Mutations in a minibinder against EthD

The target was EthD, an ethyl tert-butyl ether degradation protein from Sphingobacterium. Its binding site combined a helical stretch, the loop that follows it and hydrophobic residues from nearby strands.

Target sequence, which may cover only one domain: MIKVSIFYRNGPGKTFDWDYYLPKHIALVKKVYGKALKGVTIDKGLSGRSSAEGPIFLAICHLYFDSVAAYQDPLKENGKKFAEDFPKYTNITPEVQISEVIQ

Starting design, a 91-residue minibinder: SPESLREFFGGELTKEILKIFIKFSDFLREVEEKGEPQDIQELIEKFLKRYYPNMKPKSRKEVKKLLPYFQWYWAFMGDPKEDLKEILSEQ

The two are predicted to dock like this:
């Protein structure tokens, strides 16, 4: 099991459109990946270490797959769909990490 | 990989586009390191004004259609600068 973590870092002028992201973009992700997508968790940032700090990340998306190939292969044919959709929900260049799920 | 870039961009990878993409890759890295997020269209205008202020209007319009796709590729597929250089060296 691998996890693709997509982090949308907070900062001045950064925006994230939840009303588009959840019903539109995530629906597109689920349509493209189908049964290859084994799980999705989506986190809305609350704060840093203390409530006095704004969140480090406005949004975090975790996508679960059986293999790196299961994540990467559909992007070859469908990446342009994601590229077209991306500016409709955010102006943030995400930080992306692929990890092995250990526990 | 150079193969992945060719599949994604196809015939758009002319010598001039490759050079622009290499320079835009450096620009995106600079923006990321400064932690200063901006709207992708504003980033594109800033980039073109700084590095290509004399680009002909037709060429500028064509490039502006491609740069959002490159930015997505850079963010989600990884920075392709070395792959772009490899493709350019073959032309």
């Amino acid at each position: 099991m691998i996890k693709v973590s997509i982090f949308y870092r907070n900062g001045p002028g950064k925006t994230f459109d939840w009303d588009y992201y959840l019903p539109k973009h995530i629906a597109l992700v689920k349509k493209v990946y189908g049964k290859a997508l084994k799980g999705v968790t989506i986190d809305k940032g609350l704060s840093g270490r203390s409530s006095a700090e704004g969140p480090i990340f406005l949004a975090i998306c975790h996508l679960y797959f059986d293999s790196v190939a299961a994540y990467q292969d559909p992007l070859k044919e469908n990446g342009k769909k994601f590229a077209e959709d991306f500016p409709k929900y955010t102006n943030i260049t995400p930080e992306v990490q692929i990890s092995e799920v250990i526990q | 990989s150079p193969e992945s870039l060719r599949e994604f961009f196809g015939g758009e990878l002319t010598k001039e586009i490759l050079k622009i993409f290499i320079k835009f890759s450096d620009f995106l890295r600079e923006v990321e390191e400064k932690g200063e997020p901006q709207d992708i269209q504003e980033l594109i205008e800033k980039f073109l004004k700084r590095y290509y202020p004399n680009m002909k209007p037709k060429s500028r319009k064509e490039v502006k259609k491609l740069l959002p796709y490159f930015q997505w590729y850079w963010a989600f597929m990884g920075d392709p600068k070395e792959d772009l250089k490899e493709i350019l060296s073959e032309q």

All structures here were predicted, and every binding outcome was computed from them rather than measured.

The starting binder met the target mainly through its fourth helix, from Tyr69 to Met77, with a further contact from Phe8 in its first helix. Each variant was made from the best design so far, called the current lead, and compared with it. Mutations always refer to the binder.

The first variant was Gln38→Ile/Ile40→Leu. Gln38, in a binder loop, had grazed target Asn91, and Ile40, in the third helix, had grazed target Pro87. Computed binding stayed about the same, and the starting design remained the current lead. Both new side chains only brushed target Asn91, which probably left them little to contribute.

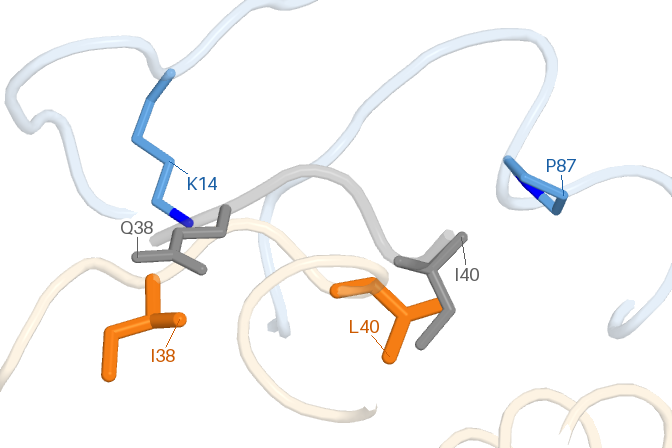
Gln38→Ile/Ile40→Leu near target Lys14 and Pro87, with old side chains in gray, new ones in orange and target residues in blue. These views use one predicted model apiece and draw its polar contacts as dashes; the text follows the consensus of the predictions, so the two can differ.

Trp72→Val changed a fourth-helix residue that lay against target Leu75, Gly79, Phe82, Ala83 and Phe86. The variant was a poorer predicted binder and was set aside. It could not be placed reliably on the target, but a small, branched valine presumably could not cover the nonpolar surface that the broad indole ring had spanned.

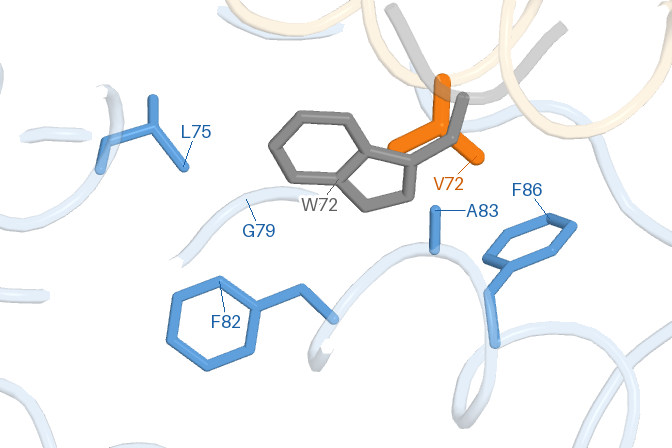
Trp72→Val with target Leu75, Gly79, Phe82, Ala83 and Phe86.

One helical turn along, Phe76→Gln replaced a ring that rested among target Ile6, Phe86, Pro94 and Val96. Computed binding went down sharply, and the modelled complex was too uncertain to read. An amide needs hydrogen-bond partners when it leaves water, and these hydrophobic side chains likely offered none.

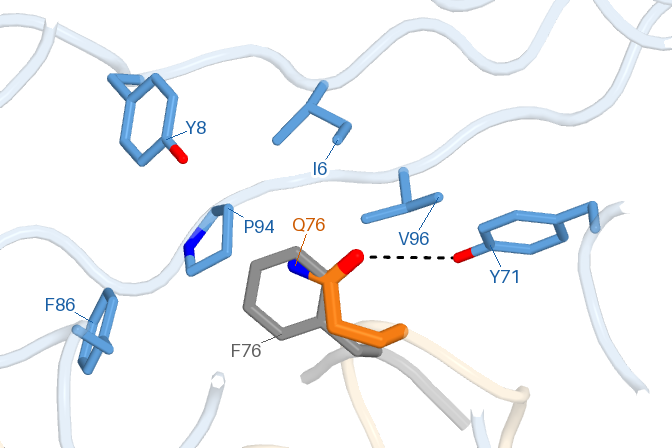
Phe76→Gln with target Ile6, Phe86, Pro94 and Val96.

In the first helix, Phe8→Met altered a contact with target Gly79 and Lys80. It was predicted to be advantageous, and the variant became the current lead. Met8 kept the contact with target Lys80, while binder Pro37 now reached target Gly11 and Pro12, and binder Met77 reached target Lys76. A flexible hydrophobic chain may have let the binder settle more comfortably than the rigid ring had.

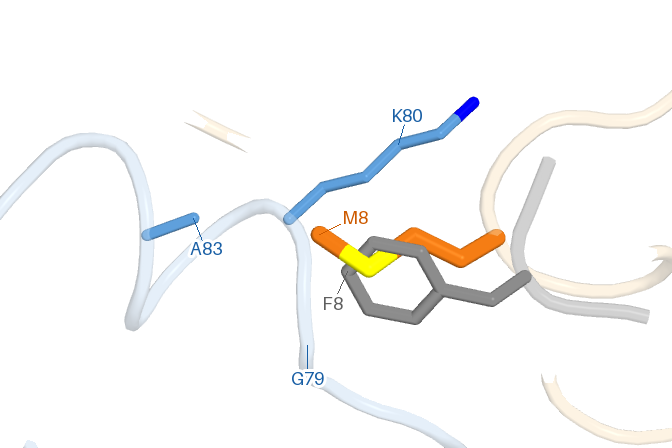
Phe8→Met beside target Gly79, Lys80 and Ala83.

Met8→Asp put a short acidic side chain where methionine had leaned on target Lys80. The result was a far poorer predicted binder, with no dependable placement, so methionine stayed. A nearby lysine does not guarantee a salt bridge, and this position may instead have depended on nonpolar contact with the lysine's carbon chain.

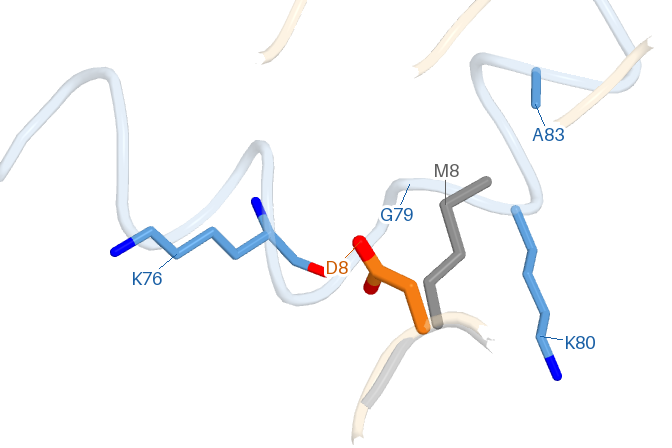
Met8→Asp, laid onto the earlier design's pose, with target Lys76, Gly79, Lys80 and Ala83.

Pro37→Trp/Phe76→Ala enlarged a loop residue touching target Gly11, Pro12 and Lys14, and removed the ring facing target Ile6, Phe86, Pro94 and Val96. The pair was predicted to be very damaging, and no trustworthy complex emerged. Alanine may have left the hydrophobic patch uncovered, although the bulky tryptophan could also have been responsible.

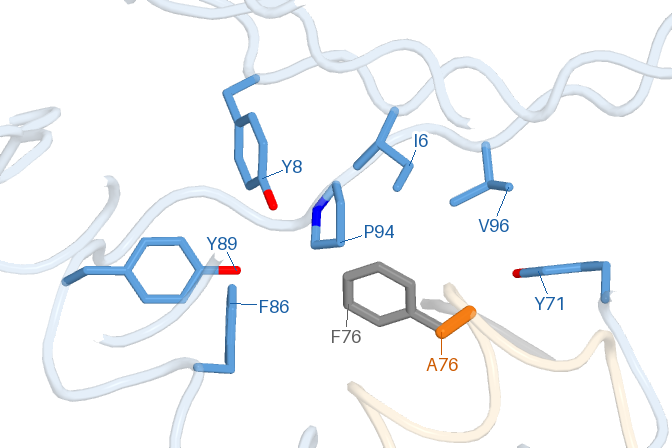
Phe76→Ala with target Ile6, Phe86, Pro94 and Val96.

Glu7→Tyr/Asp39→Ala removed acidic side chains from the first helix and the loop. Glu7 had lightly touched target Lys76 and Glu77, and Asp39 had just reached target Asn91. The mutations were predicted to be harmless but brought no advance and were not kept. Tyr7 lay against target Glu77 and hydrogen-bonded to its backbone, while Ala39 met target Asn91. Binder Ile40 gained contact with target Phe86 and a backbone hydrogen bond to Asn91. Binder Pro37 traded its packing on the target's Gly11 to Lys14 loop for a hydrogen bond to Lys14, so gains and losses may have cancelled.

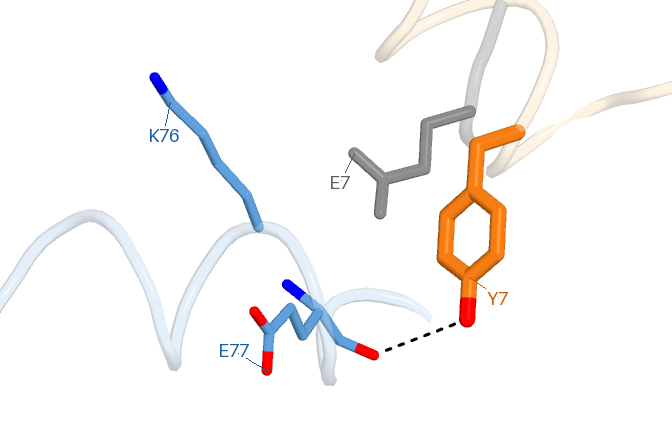
Glu7→Tyr beside target Lys76 and Glu77.

Met8→Glu exchanged the methionine resting on target Lys80 for an acid of similar length. Computed binding went down steeply. Glu8 only skimmed target Leu75 and Lys76, and among other shifts, binder Tyr69 lost its hydrogen bond and packing with target Glu84. Taken with the aspartate result, this suggested that negative charge, more than length, was the difficulty.

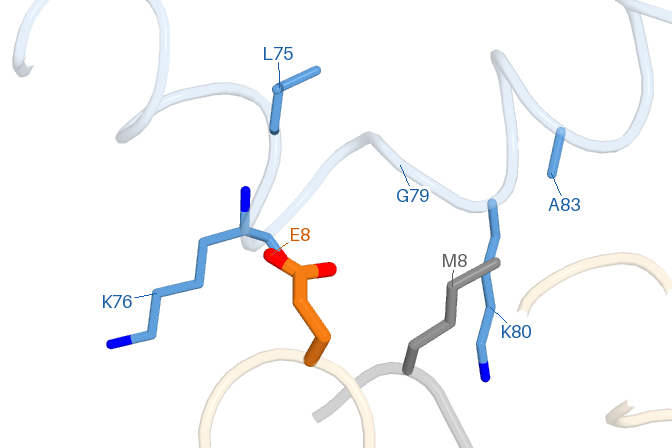
Met8→Glu with target Leu75, Lys76, Gly79, Lys80 and Ala83.

Ala75→Gly/Phe76→Tyr changed neighbours in the fourth helix. Both had touched target Pro94, and the ring also met target Ile6, Phe86 and Val96. This variant was a much poorer predicted binder, and its position on the target was unresolved. Glycine can loosen a helix, and tyrosine brings a hydroxyl into nonpolar surroundings, so either or both could have caused the loss.

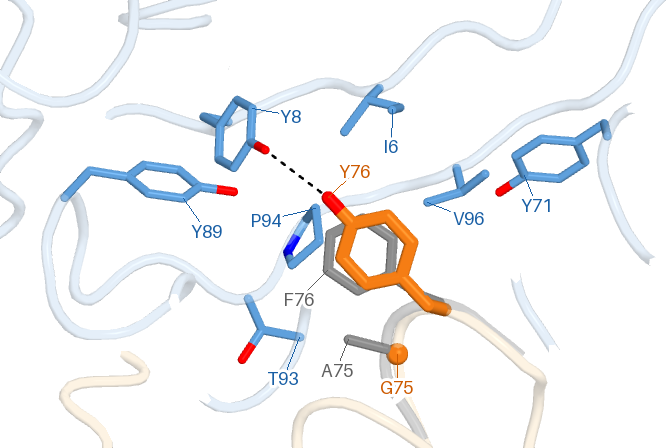
Ala75→Gly/Phe76→Tyr with target Ile6, Thr93, Pro94 and Val96.

Asp39→Thr changed only the loop residue at the edge of target Asn91. Computed binding went up, making this variant the current lead. Thr39 packed against target Lys14 and Asn91, and binder Ile40 gained contact with target Phe86 and a backbone-to-backbone hydrogen bond with Asn91. Binder Met8 reached target Gly79, while binder Pro37 lost its packing. The same backbone bond had appeared in the Ala39 variant without benefit, so threonine's own contact with target Lys14 may have made the difference.

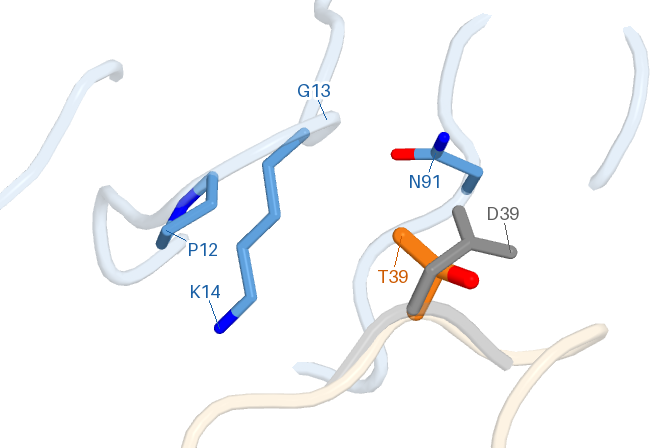
Asp39→Thr, with the old binder laid onto the new pose, near target Pro12, Gly13, Lys14 and Asn91.

Ile40→Ser/Phe76→Val made both side chains smaller. Ile40 had lain against target Phe86, Asn91 and Ile92, and Phe76 against target Ile6, Pro94 and Val96. The pair was predicted to be tolerated, and the current lead stood. Ser40 kept the backbone bond and packing with target Asn91, while Val76 touched target Leu75 instead. Valine's hydrophobic character may have sufficed, though the contacts did not explain why so much lost packing cost so little.

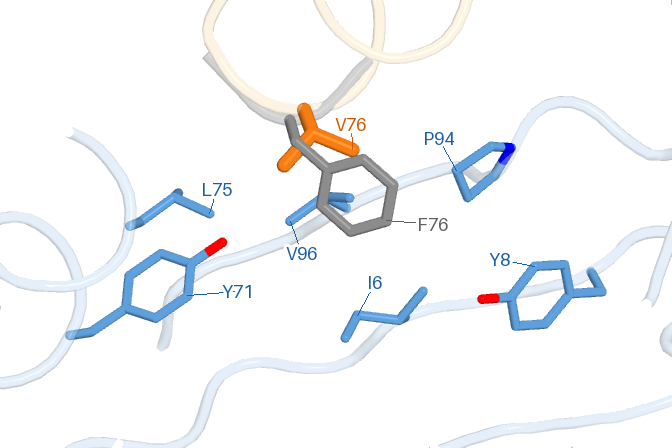
Phe76→Val with target Ile6, Leu75, Pro94 and Val96.

In Met8→Glu/Gln38→Leu, the methionine had been contacting target Gly79, Lys80 and Ala83, and the glutamine had grazed target Lys14. The combination was predicted to be severely harmful. Glu8 made only faint contact with the target helix, Leu38 brushed target Asn91, and binder Ile40 lost target Ile92. Glutamate was the likely cause, since it had produced a large drop by itself.

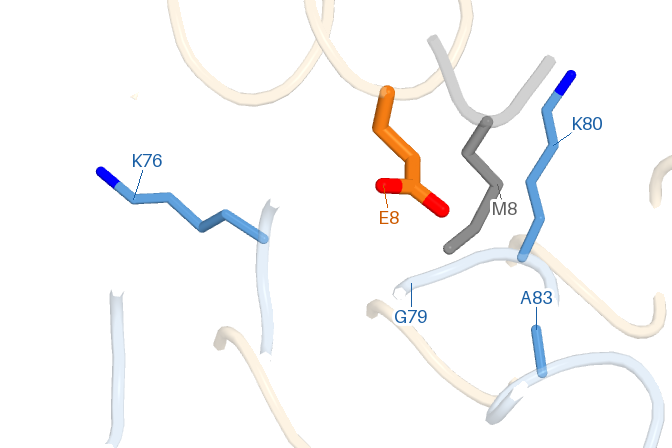
Met8→Glu with target Lys76, Gly79, Lys80 and Ala83.

Ile40→Met placed an unbranched chain at the third-helix position that met target Phe86, Asn91 and Ile92. This better predicted binder became the current lead. Met40 had the same partners and the same backbone bond to target Asn91, so the contacts did not account for the gain.

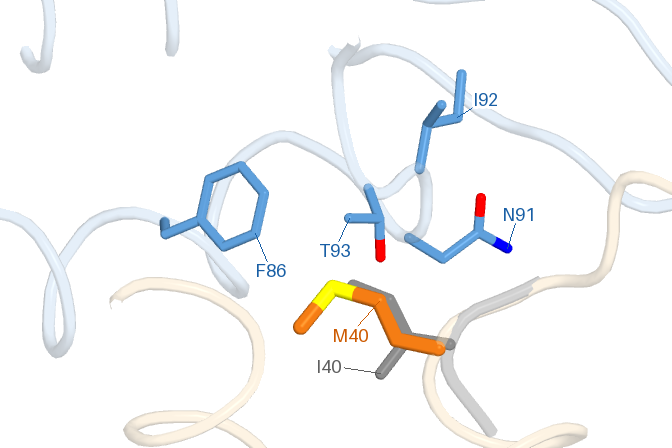
Ile40→Met with target Phe86, Asn91, Ile92 and Thr93.

Ser4→Glu/Pro37→Asp introduced acids in the first helix and the loop, where the old residues had only just reached target Lys76 and Lys14, respectively. The pair was predicted to be helpful, and both mutations were carried forward. Glu4 packed against target Lys76, and Asp37 formed a salt bridge with target Lys14. Charge pairing at the rim of the site was a plausible reason, though neither mutation was added alone.

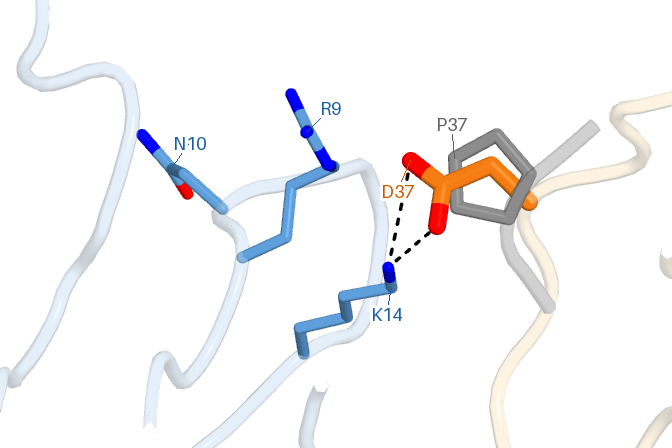
Pro37→Asp near target Arg9, Asn10 and Lys14.

Met40→Ile restored the earlier residue against target Phe86, Asn91 and Ile92. Computed binding hardly moved, and the current lead kept methionine. Isoleucine preserved the packing and backbone bond, and binder Gln71 gained a hydrogen bond to target Thr93. Methionine's earlier advantage therefore seemed to depend on the surrounding sequence.

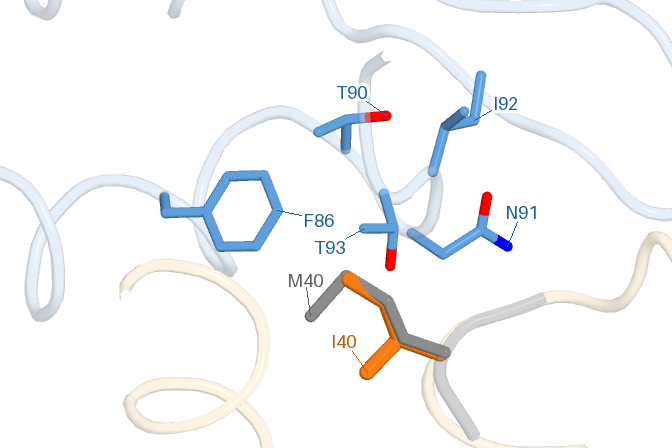
Met40→Ile with target Phe86, Asn91 and Ile92.

Asp37→Tyr put an aromatic ring in place of the loop acid paired with target Lys14. Computed binding went down, so aspartate was retained. Tyr37 lay against target Arg9 instead, a contact that apparently did not make up for the lost salt bridge.

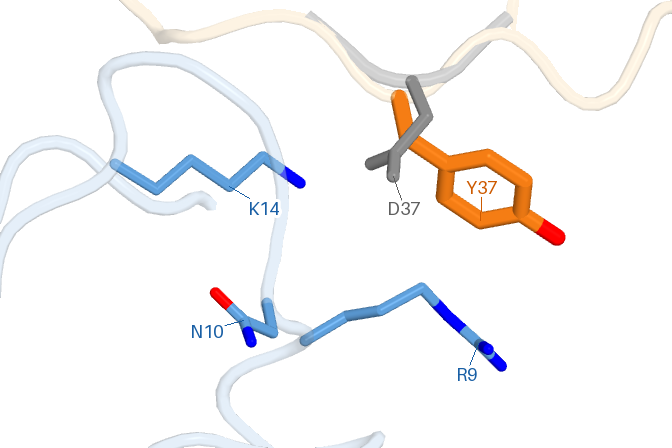
Asp37→Tyr near target Arg9, Asn10 and Lys14.

Gln41→His changed a third-helix residue in marginal contact with target Asn91. It was predicted to be neutral and was not adopted. His41 had no consistent partner on the target, suggesting that this position lay outside the working interface.

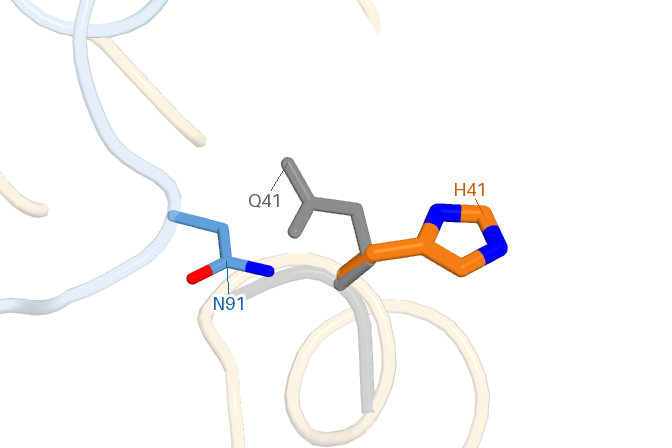
Gln41→His near target Asn91.

Gln38→Leu/Gln71→Ile replaced a loop glutamine that grazed target Lys14 and a fourth-helix glutamine that lightly touched target Phe86 and Thr93. The variant was a better predicted binder and took over as the current lead. Ile71 packed against target Thr93, Leu38 still only brushed target Lys14, and binder Met40 lost contact with target Ile92. Nonpolar contact with the threonine's methyl group may have helped, but the effects of the two mutations were not separated.

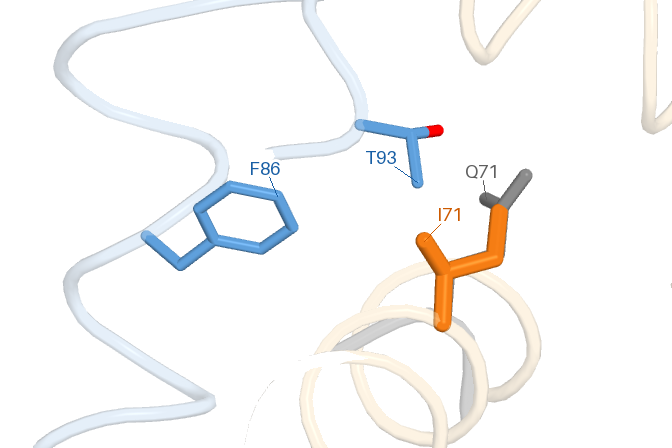
Gln71→Ile beside target Phe86 and Thr93.

That variant was the best overall and a far better predicted binder than the start, with a confidently modelled interface. It carried Ser4→Glu/Phe8→Met/Pro37→Asp/Gln38→Leu/Asp39→Thr/Ile40→Met/Gln71→Ile.

Final sequence: SPEELREMFGGELTKEILKIFIKFSDFLREVEEKGEDLTMQELIEKFLKRYYPNMKPKSRKEVKKLLPYFIWYWAFMGDPKEDLKEILSEQ

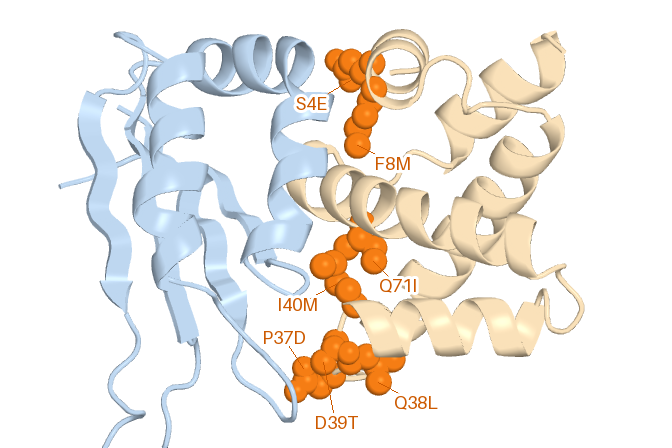
The final complex, with the target in pale blue, the binder in pale orange and side chains that differ from the start as orange spheres.

Against this target, the predictions favored a hydrophobic face on the binder's fourth helix. A large aromatic at position 72 covered the target surface from Leu75 to Phe86, and a nonpolar residue suited position 76, where phenylalanine met target Ile6, Pro94 and Val96 and valine was tolerated in one paired variant. Binder Ile71 extended this face to target Thr93. In the first helix, flexible, nonpolar methionine was preferred at position 8, against target Lys80 and Ala83.

Around that core, the predictions favored threonine at binder position 39, against target Lys14 and Asn91, and methionine or isoleucine at 40, with its backbone bonded to target Asn91. Acids suited the rim, where binder Asp37 and Glu4 formed salt bridges with target Lys14 and Lys76 in the final model. Binder positions 38 and 41 showed no clear preference. The predictions argued against an acid at binder position 8, valine at 72, a polar residue such as glutamine at 76, and trading the salt bridge at 37 for an aromatic ring. Alanine or tyrosine at 76 and glycine at 75 were also suspect, though each was seen only alongside another mutation.